Researcher: The target is HNS binding protein: MAITKRLTCKFDMKIVFTSEDVESYSREMVEITKGYVSGEKQDGLTRKMVETAVEHGVEAAIELHLKSVLASRLKDELQEDGAALSNISVGFKQ

The starting minibinder is: SKKSIFSFAFDEAANHPERYDHIEDDISEDELREIYKEALRLYQAEMAAIGKPLSAVEEWLLLLRVTRIAMEKERAKKAAAQ

Co-folded model of the target and the binder:
């Protein structure tokens, strides 16, 4: 007889967005927009980030960016044989 | 141990684009290209009027503002053309 246990793991993360981070993030976003017009390929996340920034503001775009990347990488880095991850959720506190 | 989480996020998207190709948006690639062309035209006009360099933050905010204007124009053209 197999034994199955379901666990919930929760943790908080503090992210400090320094002025240097703001500057470099802004430079990357400017370059991405200009690159797209010059014919560079853009992935779906990058396009959605620009759309989100325009419609909902830069903070929303940053949240989308981090949420998408972190959810994907947590699954890749933490799954092991016999320990499947499901319902990975990244939320932002006020 | 010195890359910020934001640098990591950009590197991840750039190095593994196939992981994020499934993220869809509401704007076609051709439509988006037209919006960006107009936004860059407006951006260049604004930069000429300002006449001095902007910080990266100021430049990004300017580009977002003119992109919103370009999106509104494109949406109005689409509505009128139906």

Modeller: All structures and binding outcomes here are computed predictions, not measurements.

Researcher: Can the binder variant Phe8→Tyr + Glu12→Arg, in helix 1, out-bind the starting design?

Modeller: No, it is predicted to fall short. Both original residues rest on target Val69, and Phe8 also meets target Arg73. The variant has no reliable pose, so repulsion between the new arginine and Arg73 is only a possibility.

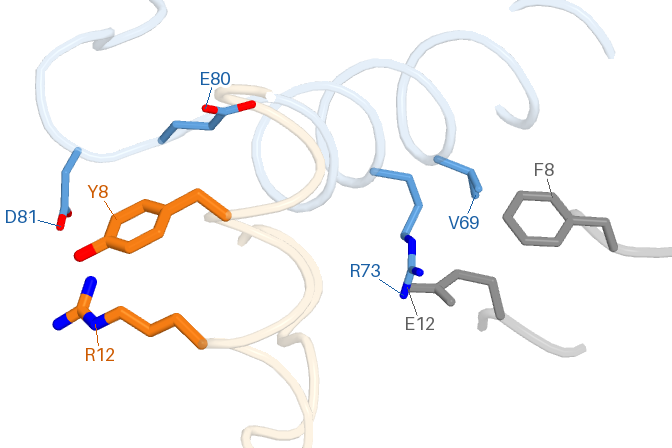
Phe8→Tyr + Glu12→Arg overlaid on the earlier pose, with old side chains gray, new ones orange and target residues, including Val69 and Arg73, blue. Only one of the repeated predictions is pictured each time, with dashes for its possible hydrogen bonds; a bond that most other predictions lack is treated as absent in the text.

Researcher: After Glu29→Gln + Arg68→Tyr, in helices 2 and 3, does the binder attach better?

Modeller: No, it is modelled to attach less well. Originally, Glu29's backbone hydrogen-bonds to target Tyr36, and Arg68 bonds to the backbone of target Val54. No dependable placement emerges, and neither change can be blamed separately.

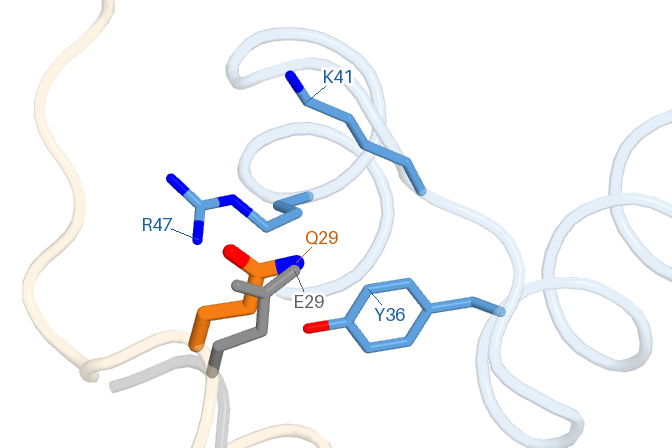
Glu29→Gln with target Tyr36, Lys41 and Arg47.

Researcher: If Ala9→Tyr + Leu63→Tyr were built, would it beat the current lead?

Modeller: Probably not; it is expected to fall short. Ala9 in helix 1 sits against target His65 and Val69, and Leu63 in helix 3 against target Val30 and Thr33. Tyrosine may crowd either site, though the new pose is uncertain.

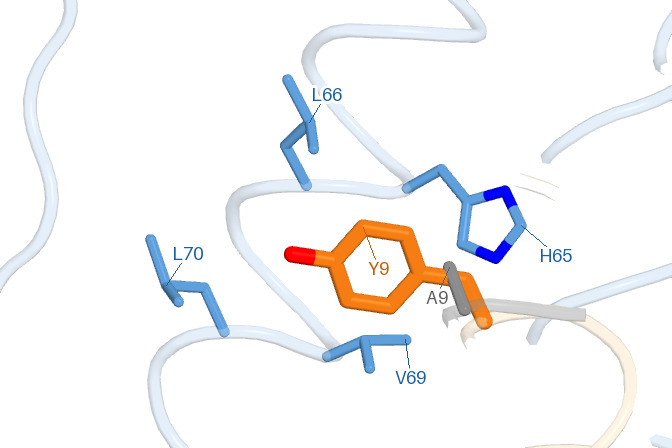
Ala9→Tyr with target His65, Leu66, Val69 and Leu70.

Researcher: Can the loop change Ile23→Asn improve binding?

Modeller: No, predicted binding is weaker. Isoleucine nestles against target Gly44, Leu45 and Lys48, whereas the variant cannot be placed with confidence. A polar amide probably cannot replace that hydrophobic packing.

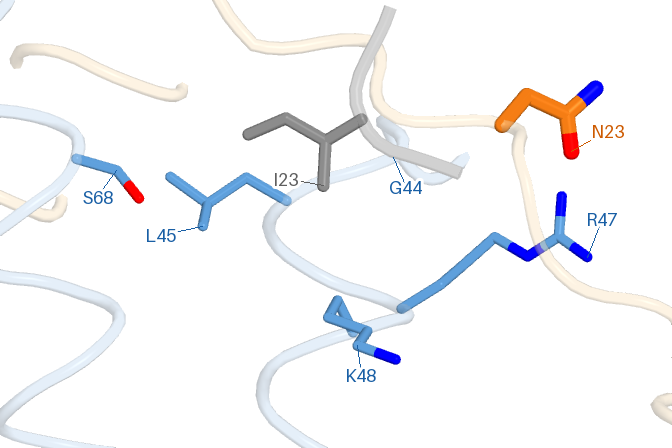
Ile23→Asn overlaid on the earlier pose, with target Gly44, Leu45 and Lys48.

Researcher: Does the binder attach better after Trp60→Leu, in helix 3?

Modeller: No, about as before in the predictions, so tryptophan stays. Leucine keeps target Ser26 and Met29, loses Tyr25 and Val58, and gains Val30. Some hydrogen bonds elsewhere disappear, yet a smaller hydrophobic side chain seems adequate.

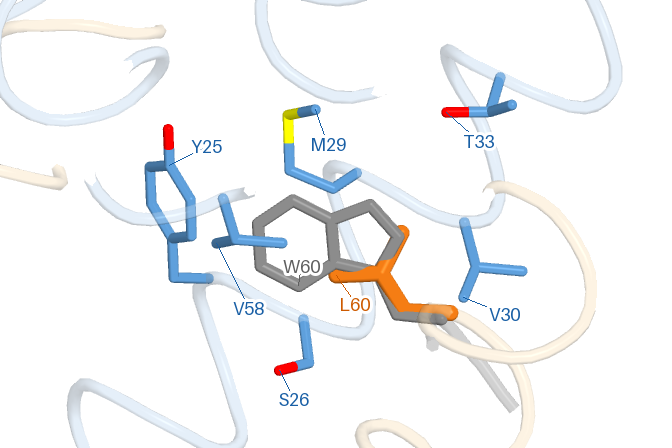
Trp60→Leu with target Tyr25, Ser26, Met29, Val30 and Val58.

Researcher: Would Ile5→Met + Glu29→Val, once built, beat the current lead?

Modeller: Probably not; its computed binding is worse. Ile5 in helix 1 touches target Ile15, and Glu29 lies against target Arg47. Losing isoleucine's branched shape or the acid near arginine could matter, but there is no trustworthy pose to tell.

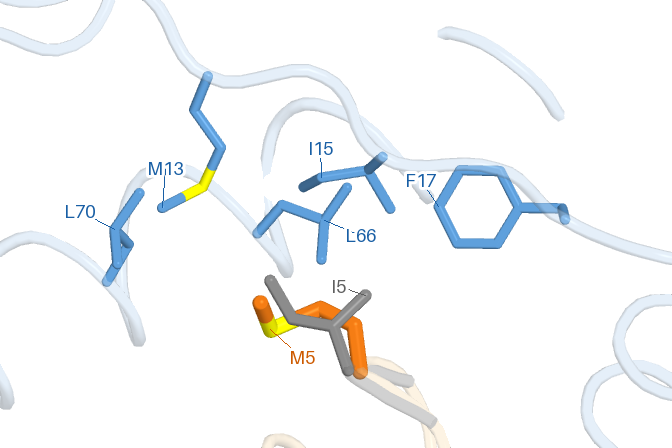
Ile5→Met with target Ile15, Phe17 and Leu70.

Researcher: Can Arg68→Lys out-bind the current lead?

Modeller: No, it is a predicted tie, and the starting design remains the lead. Lysine still lies against target Val54 but lacks arginine's hydrogen bond to its backbone. That suggests the long side chain's packing matters more than the bond.

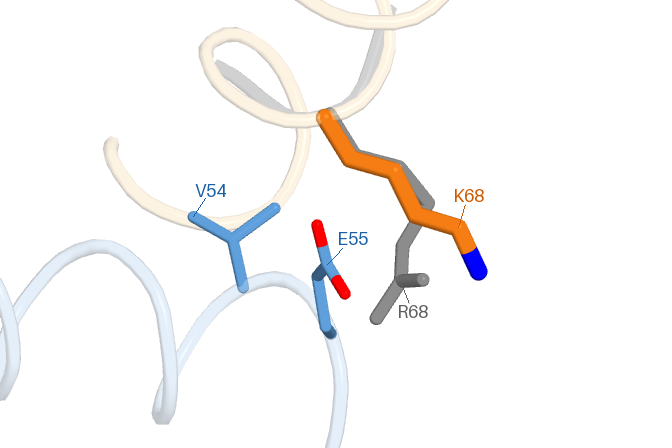
Arg68→Lys with target Val54 and Glu55.

Researcher: With Asp25→Ser, in the loop before helix 2, does the binder attach better?

Modeller: Yes, it is predicted to attach better, and this becomes the current lead. Aspartate forms a salt bridge with target Arg47 but sits near the negative target Glu51. Serine still touches Arg47 and hydrogen-bonds to Glu51, as the backbones of binder Asp26 and Ile27 now do. Replacing repulsion with hydrogen bonds apparently outweighs the lost bridge.

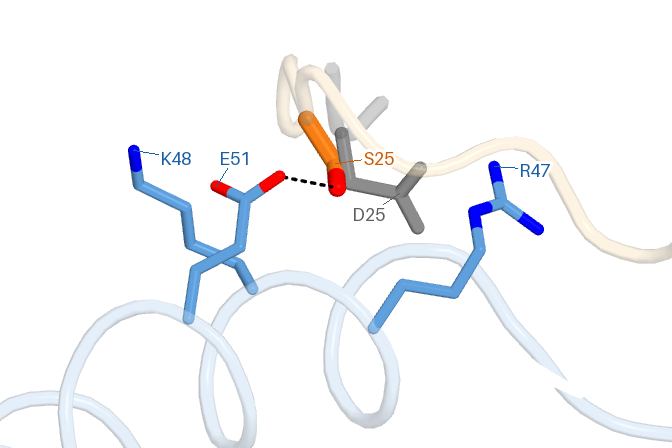
Asp25→Ser with target Arg47, Lys48 and Glu51.

Researcher: Assuming Phe6→Met + Lys37→Asn were added, would that beat the current lead?

Modeller: Probably not; weaker binding is expected. In helix 1, methionine keeps target Phe17, Tyr25 and Leu66, trading Asp21 for Ile62. Binder position 37, in helix 2, only grazes target Val37 either way. Losing a ring among aromatic neighbours is a plausible cause, though not isolated.

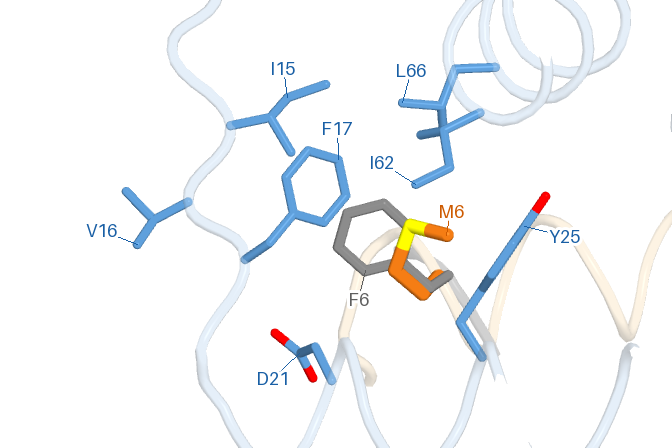
Phe6→Met with target Phe17, Tyr25, Ile62 and Leu66.

Researcher: Can Pro17→Tyr + Leu64→Gln out-bind the current lead?

Modeller: No, it falls short in the predictions. Loop position 17 stays at the interface's fringe. In helix 3, glutamine keeps leucine's contact with target Ala53 and adds a hydrogen bond to its backbone. Other contacts come and go, without clearly explaining the decline.

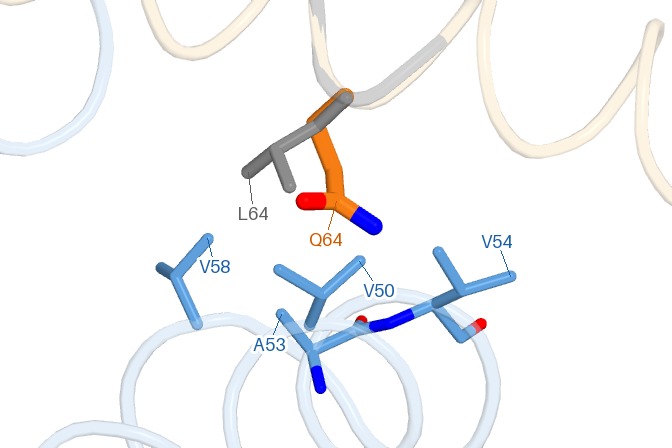
Leu64→Gln with target Val50, Ala53 and Val54.

Researcher: Is attachment better after Met71→Arg + Arg75→Glu, both in helix 3?

Modeller: No, modelled attachment is poorer. The salt bridge to target Glu55 moves from binder position 75 to 71, methionine's packing against target Val54 disappears, and the new glutamate makes no lasting contact. Relocating the bridge seems not to repay the lost packing.

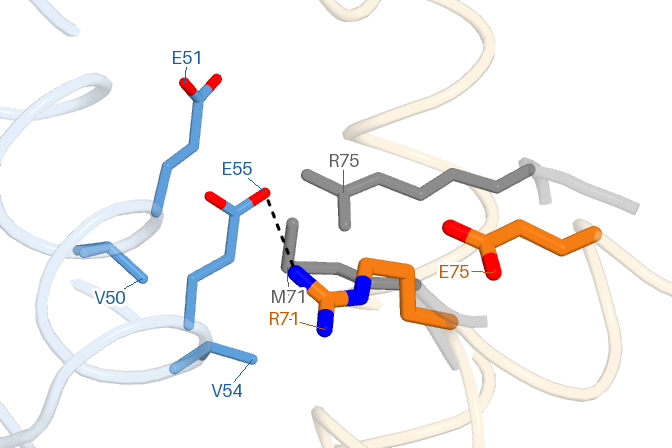
Met71→Arg + Arg75→Glu with target Val54 and Glu55.

Researcher: If built, would Phe8→Val + Ala13→Val, both in helix 1, beat the current lead?

Modeller: Most likely, yes; predicted binding improves, and both carry forward. Val8 keeps target Arg73 but gives up Val69. Where Ala13 only skims target Asp43, Val13 also brushes target Leu45, Thr46, His65 and Val69. Binder Tyr20 gains backbone hydrogen bonds with target Gly44 and Leu45. Redistributing bulk may seat this region better, though neither change earns separate credit.

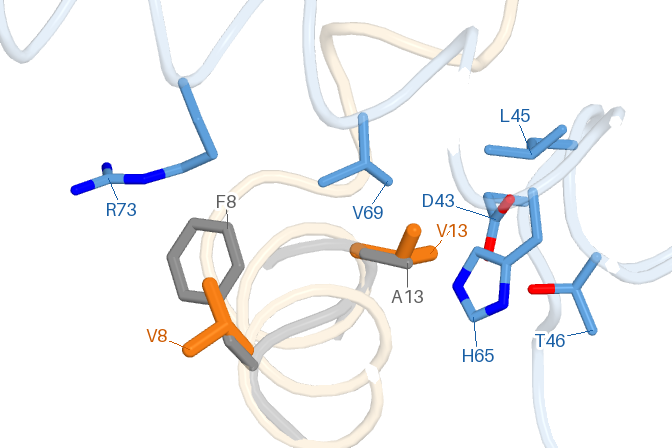
Phe8→Val + Ala13→Val with target Asp43, Leu45, His65, Val69 and Arg73.

Researcher: Can Ala9→Asp out-bind that lead?

Modeller: No, it is predicted to fall far short. Alanine fits against target His65 and Val69, its backbone hydrogen-bonding to His65. Aspartate instead forms a salt bridge with target Arg73, while binder Glu12 loses its own. As with the earlier tyrosine, the site may simply need something small and nonpolar.

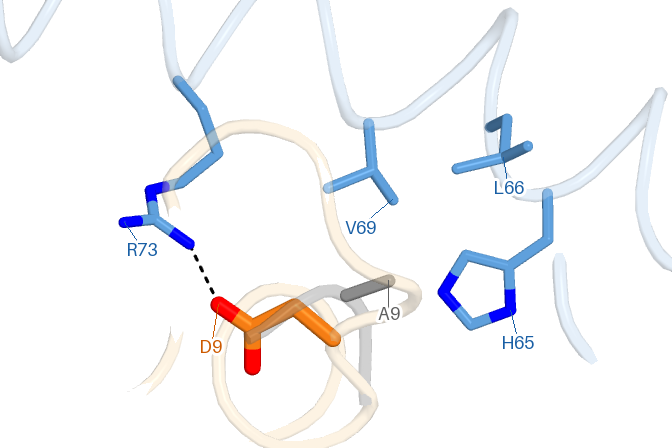
Ala9→Asp with target His65, Val69 and Arg73.

Researcher: Does the binder attach better after Tyr36→Glu + Leu64→Phe?

Modeller: No, it is computed to attach less well. The binder's Tyr36, in helix 2, lies against the target's Tyr36, Val37 and Val50, whereas glutamate hardly reaches that surface. Phenylalanine keeps target Val54 but loses Ala53. A charge may suit the first patch poorly, or a ring the second.

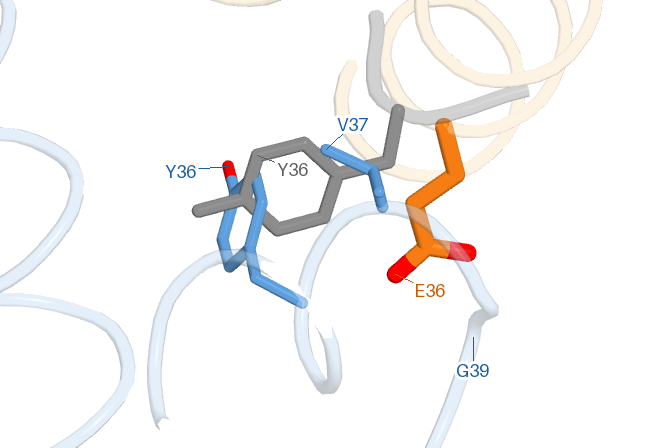
Tyr36→Glu with target Tyr36, Val37 and Gly39, the old binder overlaid on the new pose.

Researcher: Assuming Ile27→Asn + Tyr36→Gln were built, would it beat the current lead?

Modeller: Most likely, yes; it is predicted to bind better, and both changes stay. Glutamine gives up target Val50 but keeps target Tyr36 and Val37, hydrogen-bonding to that tyrosine's backbone. In the loop, asparagine loosens isoleucine's contact with target Glu51. Unlike glutamate, glutamine can donate a side-chain hydrogen bond, which may help, but the paired changes leave that open.

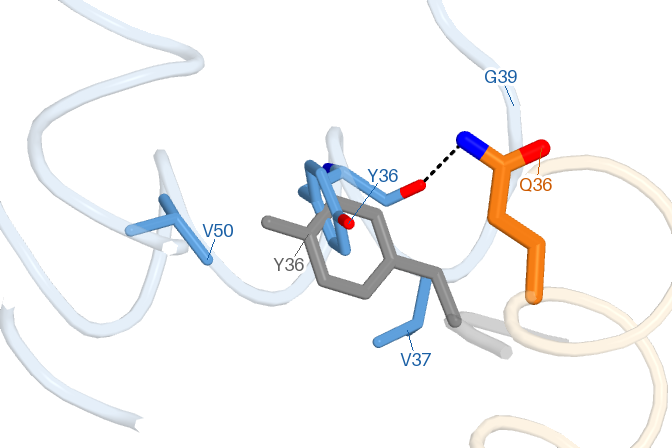
Tyr36→Gln with target Tyr36, Val37 and Val50.

Researcher: Can Asp26→Ala + Arg68→Val out-bind the current lead?

Modeller: No, predicted binding is far worse. In the lead, loop residue Asp26 forms a salt bridge with target Lys48, and Arg68 holds target Val54. The variant has no credible pose. Losing the charge pairing, the long reach or both could be responsible.

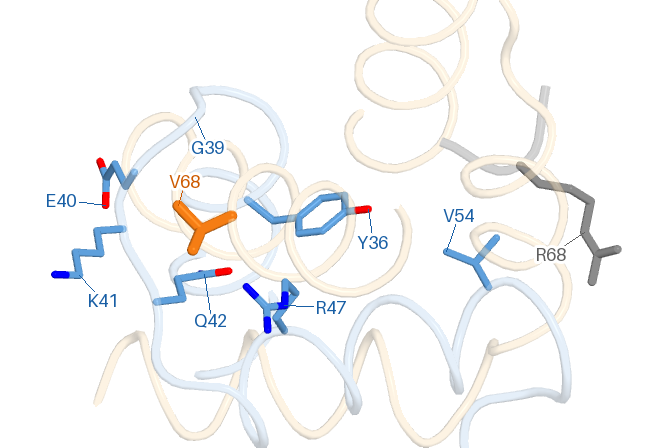
Arg68→Val overlaid on the earlier pose, with target Tyr36, Arg47 and Val54.

Researcher: Which design is best overall?

Modeller: The one carrying Phe8→Val + Ala13→Val + Asp25→Ser + Ile27→Asn + Tyr36→Gln. It is predicted to bind far better than the start, with a confidently modelled interface.

Its sequence is: SKKSIFSVAFDEVANHPERYDHIESDNSEDELREIQKEALRLYQAEMAAIGKPLSAVEEWLLLLRVTRIAMEKERAKKAAAQ

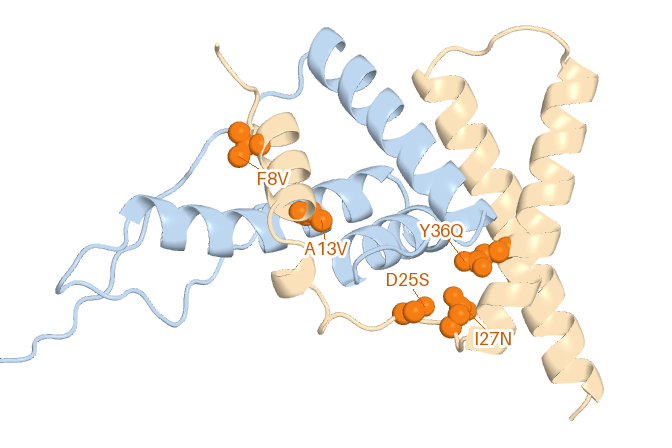
The final complex, with the target pale blue, the binder pale orange and side chains that differ from the start as orange spheres.

Researcher: What does this target want from a binder?

Modeller: The predictions favor broad hydrophobic packing with well-placed polar groups. In helix 1, aromatic Phe6 and Phe10 flank target Tyr25, while small Ala9 fits against target His65 and Val69. Valines at binder positions 8 and 13 are favored as a pair.

In the binder's loop, they favor hydrophobic Ile23 against target Leu45, and a neutral hydrogen-bonding residue at 25 facing target Glu51. Binder Gln36, alongside Asn27, suits the patch around target Tyr36 and Val37.

Helix 3 lays Trp60, Leu63, Leu64 and Met71 over the target surface around Met29, Val30, Ala53 and Val54, while binder Glu59 and Arg75 pair with target Lys34 and Glu55, respectively. Leucine at binder position 60 or lysine at 68 is predicted to serve about equally well.

The clearest things to avoid are aspartate at binder positions 9 and 25 and asparagine at 23. With less certainty, because those changes come in pairs, the predictions also favor keeping the ring at 6, leucine at 64 and a long, positive side chain at 68.